Designing a minibinder against a bacterial MaoC-like protein

The target was a bacterial MaoC-like domain-containing protein, possibly one domain of a longer chain. Its binding site combined an exposed strand edge with a neighbouring helical surface and loops.

Target sequence: MAINIEIGQEIPGLSKTAFSPIEQDARNPIHTDEYAQKQGMQGALVPGSTLLSYMLEMLYNTFEEKWLHSGKINISFIGGGAVNGDQITTHGKIKSIDPQEGGNRITLDLWMENQDGVKIMVGEASCLR

Starting binder, 83 residues: MKKKKLSEEQLELIFKVAASLLKGGGAATIDIDLDEIDIEKDIPEEAKEELEKLIEEYEERGYTEDSFSEILSRFLQRYHGIF

Computed backbone of the complex, before any changes:
Amino acid sequence: MAINIEIGQEIPGLSKTAFSPIEQDARNPIHTDEYAQKQGMQGALVPGSTLLSYMLEMLYNTFEEKWLHSGKINISFIGGGAVNGDQITTHGKIKSIDPQEGGNRITLDLWMENQDGVKIMVGEASCLR
Amino acid sequence: MKKKKLSEEQLELIFKVAASLLKGGGAATIDIDLDEIDIEKDIPEEAKEELEKLIEEYEERGYTEDSFSEILSRFLQRYHGIF
């Protein structure tokens, strides 16, 4: 699906209920609800890899094979991350469009918010279009 | 629409992300350049076998809209111990 590429426009984002899928692997107990309850926390910490995967899914949904072959992403985890049950939204906003050989390089500002509007990931991505 | 098998492109994306993270450092900041990764050169056979095992698991129990993120996250944890 083609989208309208204009500076300032957001690409379609995702809404996720964050959940740690790695309890099955049992490598780090801080990612279990049992540990969270013992520590008085709302839920298990969601791995950074899971939060990253939400962002990558958003980018792939828009740029498809162009993402696979030309995608670049730089992000930082902030704000204490997420716990199981948090409501997460992903966002990518077009910051620049730079002509180059092979098309235009689209640069996006990225962020991820929880249900309280707190940013838990920030960064930048780019991809040819 | 929720029973969607991962495409070859999604599998390639998973491999490229994993290989990129092996090259990079930093626990709080991630920097990935997908153009730099050659799946044939940069992915060890052991990693391919691990992803195949995960895929078989999801083939048996069924795919959901969360399967991509689950597979990627579990693969990264099993193979890299990154998080």
């Amino acid at each position: 699906m083609a989208i309208n590429i204009e500076i300032g426009q957001e690409i379609p984002g995702l809404s996720k209920t964050a959940f740690s899928p790695i309890e099955q692997d049992a490598r780090n107990p801080i990612h279990t609800d049992e540990y969270a309850q013992k520590q008085g926390m709302q839920g298990a910490l969601v791995p950074g890899s899971t939060l990253l995967s939400y962002m990558l899914e958003m980018l792939y949904n828009t740029f498809e094979e162009k993402w696979l072959h030309s995608g670049k992403i730089n992000i930082s985890f902030i704000g204490g991350g997420a716990v199981n049950g948090d409501q997460i939204t992903t966002h990518g906003k077009i910051k620049s469009i730079d002509p180059q050989e092979g098309g235009n390089r689209i640069t996006l500002d990225l962020w991820m918010e929880n249900q309280d509007g707190v940013k838990i990931m920030v960064g930048e991505a780019s991809c040819l279009r | 629409m929720k029973k969607k098998k991962l495409s070859e492109e999604q599998l390639e994306l998973i491999f490229k992300v994993a290989a990129s993270l092996l090259k990079g450092g930093g626990a709080a900041t991630i920097d990935i350049d997908l153009d730099e990764i050659d799946i044939e050169k940069d992915i060890p056979e052991e990693a391919k076998e691990e992803l195949e095992k995960l895929i078989e698991e999801y083939e048996e129990r069924g795919y959901t809209e969360d399967s991509f993120s689950e597979i990627l996250s579990r693969f990264l944890q099993r193979y890299h111990g990154i998080f």

In the starting model, binder residues 28–34 ran along target residues 71–77, pairing backbone to backbone. Binder helix 1 lay against target L56, Y60, W67 and L68, while helix 3 covered target P21, I22 and the helical stretch from S49 to E57. All structures and binding effects described here were computed, not measured. Each step edited the binder and was compared with the baseline, the best design up to that point.

1. Q10→E/L13→V, both in helix 1, was predicted to be deleterious. Binder E10 still rested on target Y60, and V13 kept target Y60 and W67 while adding L68. These contacts did not explain the decline, and the starting design remained the baseline.

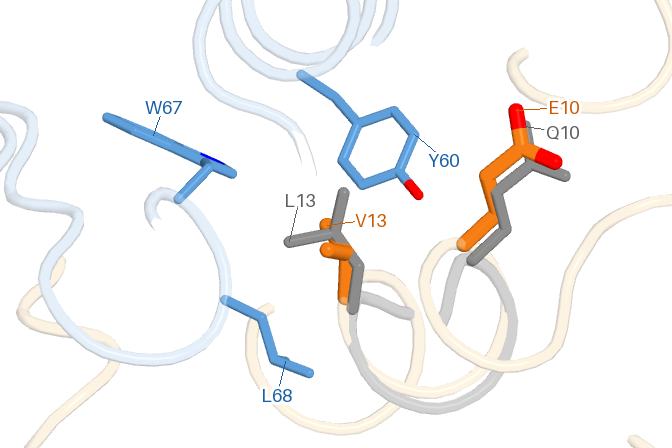
Binder edits Q10→E/L13→V beside target Y60, W67 and L68, with old side chains gray, new ones orange and target residues blue. Each close-up shows one of several predicted models, with close polar atoms joined by dashes; only those that persist from model to model count as bonds in the text.

2. I32→F/R74→K, in the strand and helix 3, was also deleterious in the prediction and was dropped. Binder F32 kept its backbone pairing with target I73 and reached L56, while K74 still lay on target P21. However, binder F68, L72 and L76 lost their packing on the target helix, so the larger ring may have nudged helix 3 aside.

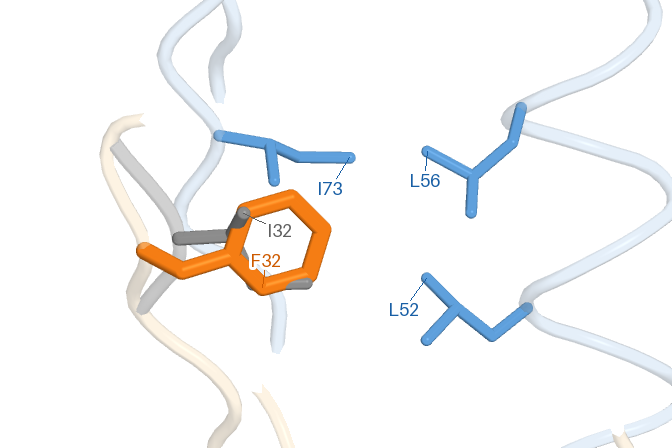
Binder I32→F with target L52, L56 and I73.

3. L34→S/S69→Y was predicted to be strongly deleterious and was discarded. No reliable pose emerged. Binder L34, in the loop after the strand, had nestled against target W67, L68 and G71, and S69 in helix 3 had touched target Y54. Losing a hydrophobic anchor or crowding the helix could each have been responsible.

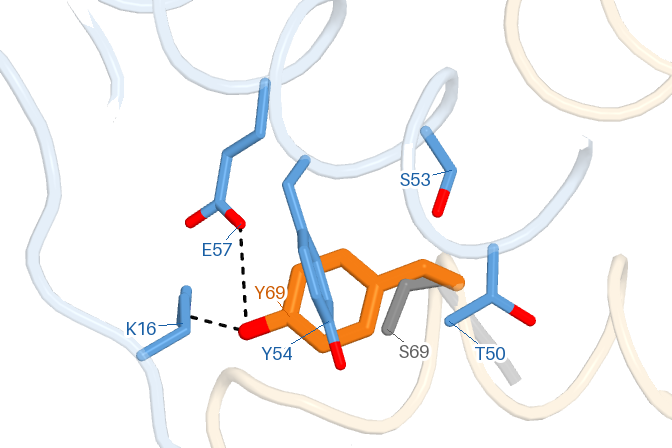
Binder S69→Y with target K16, T50, S53, Y54 and E57.

4. For K16→N/A28→L, the prediction was deleterious, and the baseline stood. Binder K16 in helix 1 had hydrogen-bonded to the backbone of target L68, which the shorter asparagine might not reach. Loop residue A28 had paired with the backbone of target F77. The new complex was too uncertain to show what became of either contact.

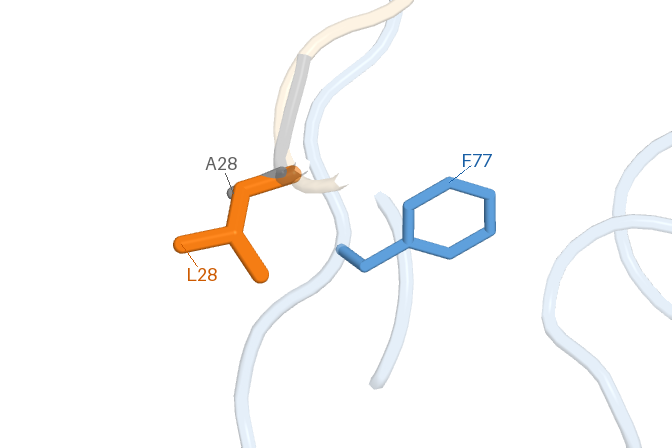
Binder A28→L with target F77.

5. E9→Y/S73→L was predicted to be deleterious and was not kept. In helix 1, binder Y9 removed a like-charge approach to target E65 and hydrogen-bonded to it instead of to Y60. In helix 3, L73 touched target I22 and P47 but gave up the serine's hydrogen bonds to target S49 and T50. The salt bridge from binder D66 to target K16 also vanished, suggesting a poorer seat for that helix.

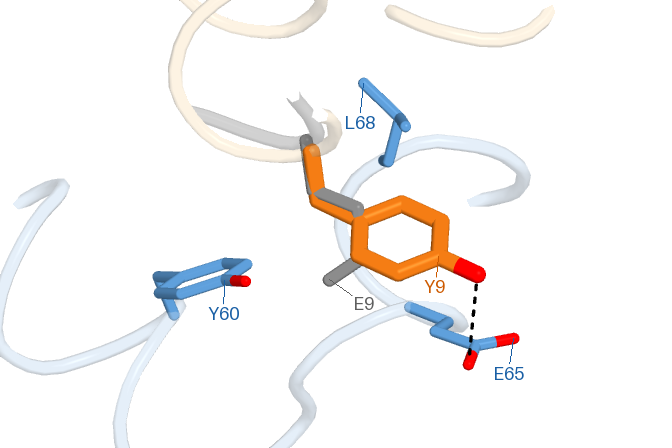
Binder E9→Y with target Y60, E65 and L68.

6. E70→Q/L72→F, both in helix 3, came out neutral in the prediction, leaving the baseline unchanged. Binder Q70 stayed on target P21. Where L72 had touched only target S53, the phenylalanine spread across S49, L52, S53 and L56. Lost contacts from binder L13 and L76 may have offset this wider coverage.

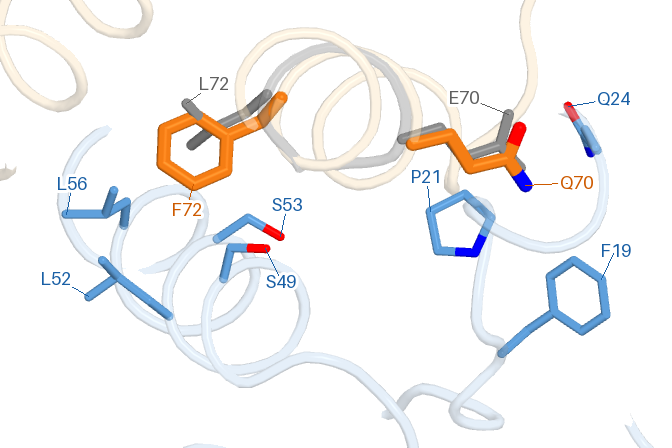
Binder E70→Q/L72→F with target F19, P21, Q24, S49, L52, S53 and L56.

7. I32→L/D35→Q was predicted to be neutral and was not adopted. The binder strand slipped by two residues: L32 left target I73 for the site on W67, L68 and G71 previously held by binder L34, and binder A28 paired with target I75 instead of F77. Loop residue Q35 made no lasting contact. Both registers placed a leucine in the same hydrophobic site, which may explain their similar standing.

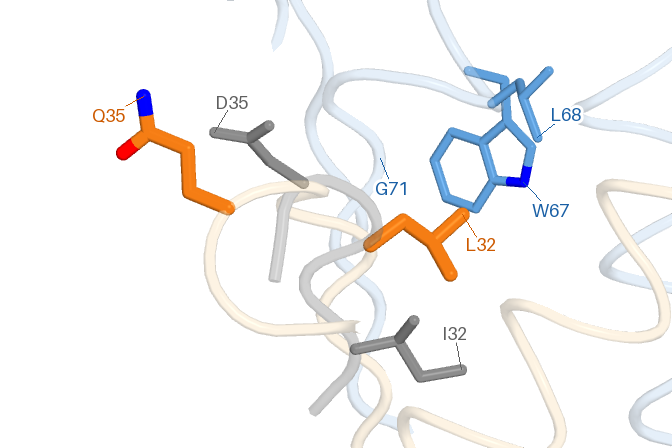
Binder I32→L/D35→Q with target W67, L68 and G71, the old binder superimposed on the new pose.

8. A strongly deleterious effect was predicted for I32→D/S69→R, which was rejected. The binder could not be placed with confidence. Aspartate put a charge where isoleucine had packed on target I73, and arginine put a long, charged chain where serine had met target Y54. Either could plausibly have disrupted the fit.

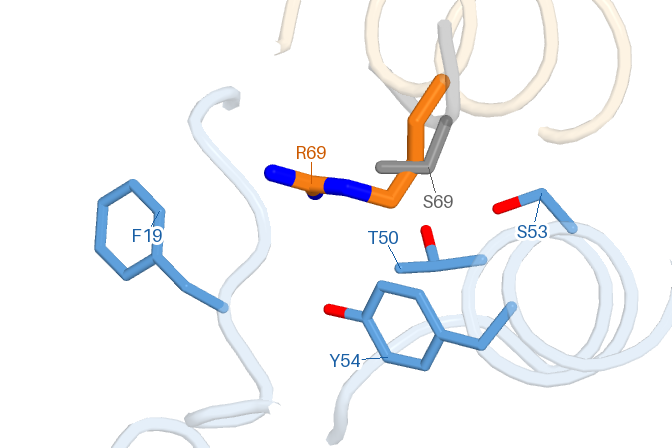
Binder S69→R with target F19, T50, S53 and Y54.

9. E9→L/L34→K was predicted to be deleterious and was set aside, again without a dependable pose. Leucine could not supply the hydrogen bond from binder E9 to target Y60, and lysine brought a charge to the site by target W67 and L68. As in step 3, replacing binder L34 accompanied a decline, though never as the sole edit.

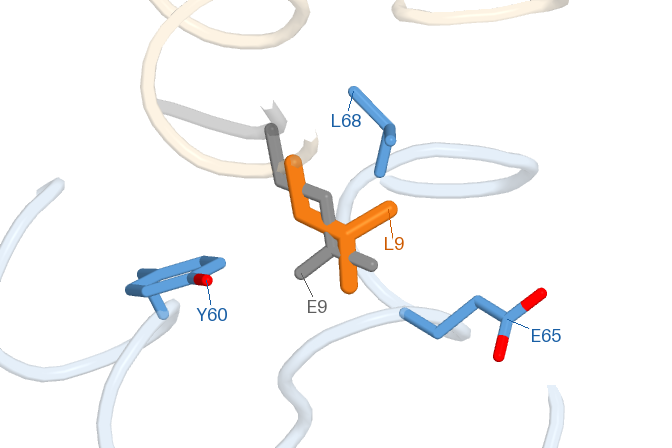
Binder E9→L with target Y60, E65 and L68.

10. D31→N/E70→D had a neutral predicted effect, so the baseline stayed. Binder strand position 31 only grazed target I73 and N74 with either side chain, and the shorter D70 drew back from target P21. Binder D35 gained a salt bridge to target K72 without evident net benefit.

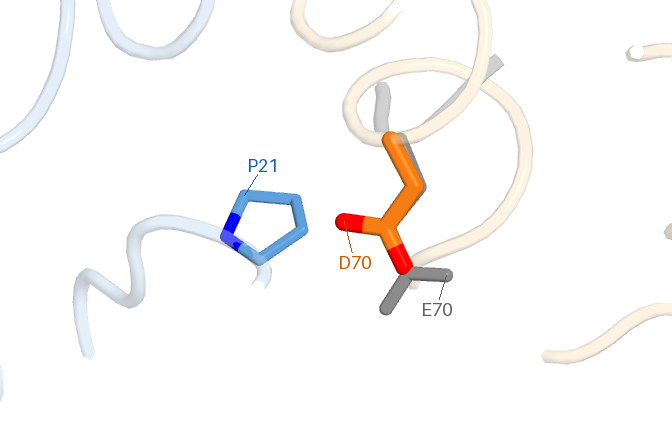
Binder E70→D with target P21.

11. E9→D/S69→N was predicted to be beneficial and became the baseline. Binder D9 kept its packing on target Y60 and L68; in this model it lost both the hydrogen bond to Y60 and the close approach to target E65. Binder N69 retained target Y54 and added hydrogen bonds to target K16, S53 and E57. A compact amide, able to donate and accept, seems well suited to this polar patch, although the two edits were not separated.

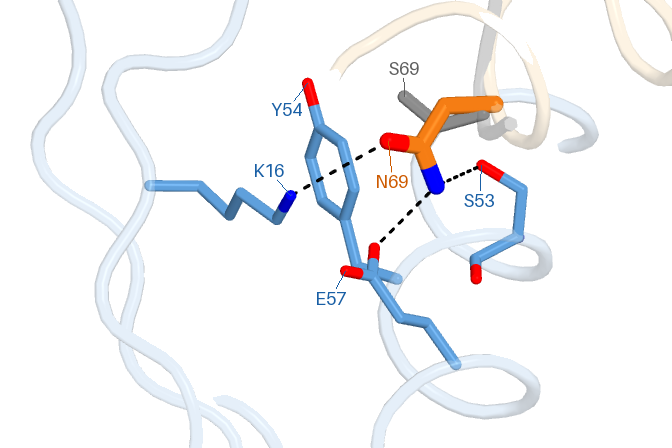
Binder S69→N with target K16, S53, Y54 and E57.

12. D31→N/D35→E was neutral by prediction and was not carried forward. Binder N31 again only brushed target I73 and N74, and the longer E35 skimmed target residues 69–72 and R105. Both positions appeared peripheral to the interface.

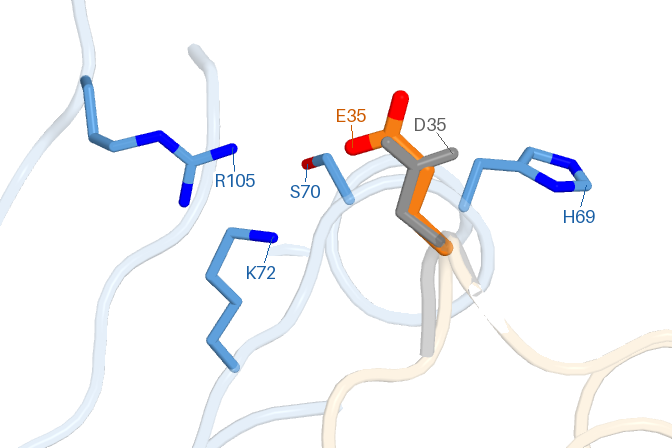
Binder D35→E with target H69, S70, K72 and R105.

13. F68→L/L72→V, in helix 3, was predicted to be deleterious and was dropped. Binder F68 had covered target S53, L56 and E57, whereas leucine scarcely reached S53. Binder V72 lost steady contact altogether. The smaller side chains probably left the space between the two helices underfilled.

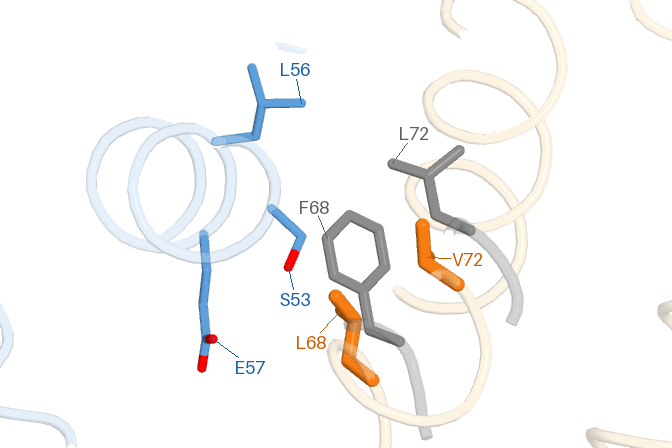
Binder F68→L/L72→V with target S53, L56 and E57.

14. With L72→F/S73→T, the predicted effect was beneficial, and both edits joined the baseline. Binder F72 again extended from target S53 to S49, L52 and L56. Binder T73 lost the hydrogen bond to target S49 but, unlike leucine in step 5, kept the one to T50, while touching P21, I22 and P47. Since F72 had appeared in a neutral pair in step 6, the gain may have depended on T73 or on the edits from step 11.

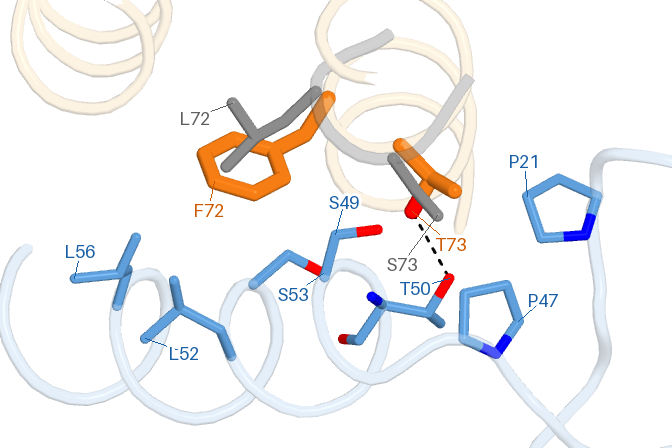
Binder L72→F/S73→T with target P21, P47, S49, T50, L52, S53 and L56.

15. L13→G/I30→L was predicted to be strongly deleterious and was discarded. Binder L13 had packed on target W67 and L68, but glycine hardly met L68, and binder D9 lost a hydrogen bond to target Y60. In the strand, L30 preserved the contacts with target I75 and F77. Glycine, which removes a side chain and tends to destabilize helices, was the likelier cause.

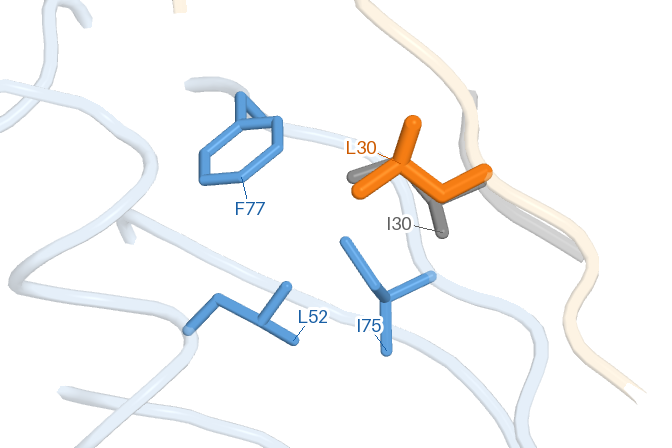
Binder I30→L with target L52, I75 and F77.

16. The prediction for V17→T/D35→S was neutral, and the baseline was retained. In helix 1, threonine, similar in shape to valine, still sat on target L56, while binder S35 remained marginal. The salt bridge from binder D33 to target K72 disappeared at little apparent cost.

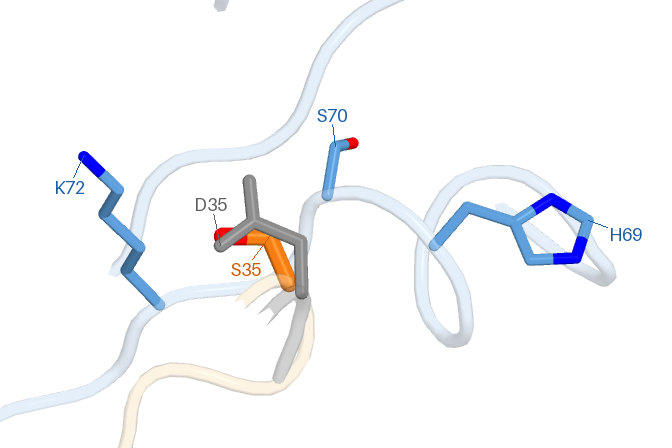
Binder D35→S with target H69, S70 and K72.

17. N69→Y/F72→H was predicted to be strongly deleterious and was rejected. Binder Y69 packed broadly and still hydrogen-bonded to target K16, but no longer to S53 or E57. Binder H72 bonded to the backbone of target S49 yet lost L52 and L56. The pair seemed to mismatch both subsites, putting bulk on the polar patch and polarity beside the leucines.

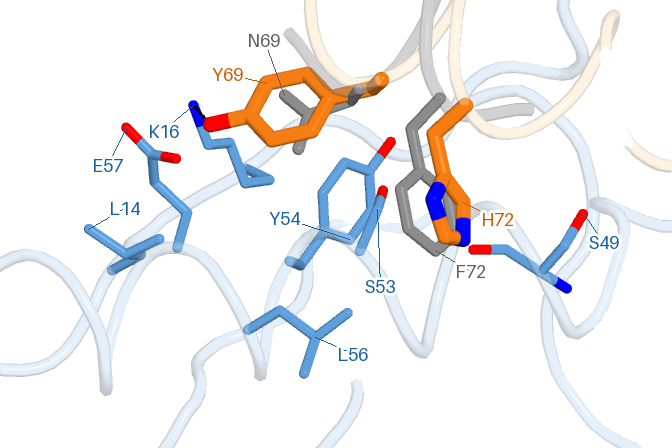
Binder N69→Y/F72→H with target L14, K16, S49, S53, Y54, L56 and E57.

18. A27→G/E46→D was predicted to be beneficial and became the baseline. Binder position 27, in the loop before the strand, only grazed target F77 before and after, and position 46 in helix 2 had no steady contact. The interface contacts therefore did not explain the gain, though glycine may have eased the turn into the strand.

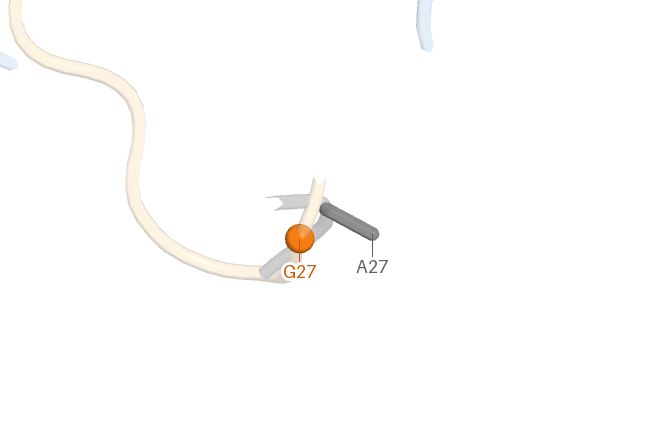
Close-up of binder A27→G, with no target residue near enough to be drawn.

The best design overall carried E9→D/A27→G/E46→D/S69→N/L72→F/S73→T. It had a confidently modelled interface and was predicted to be a large improvement on the start.

Final binder: MKKKKLSEDQLELIFKVAASLLKGGGGATIDIDLDEIDIEKDIPEDAKEELEKLIEEYEERGYTEDSFNEIFTRFLQRYHGIF

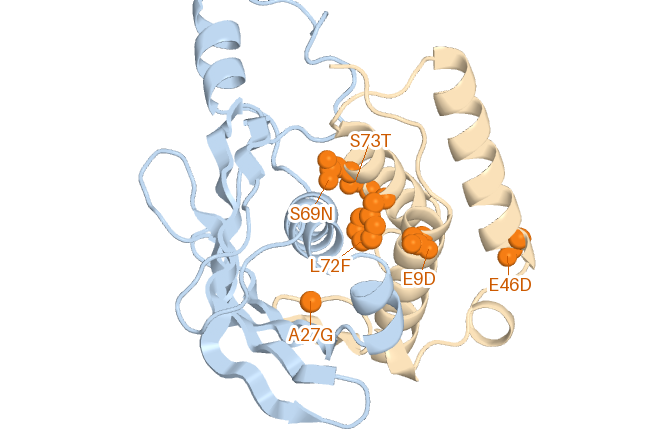
The final complex, with the target pale blue, the binder pale orange and side chains that differ from the start as orange spheres.

Because edits came in pairs, the preferences at single positions remain inferences. The predictions favor a binder strand paired with target residues 71–77, with aliphatic side chains at binder 30 and 32. They also favor leucines at binder 13 and 34 against target W67 and L68, supported by binder D9 on target Y60 and binder K16 reaching the backbone of target L68.

On binder helix 3, the predictions favor phenylalanines at 68 and 72 over the target helix, asparagine at 69 to bond with target K16, S53 and E57, and threonine at 73 to bond with target T50. Binder positions 31, 35 and 70 tolerated the polar replacements tried. The predictions argue against shrinking binder 13, 68 or 72, putting polar or charged groups at 32, 34 or 72, and placing bulky side chains at 69.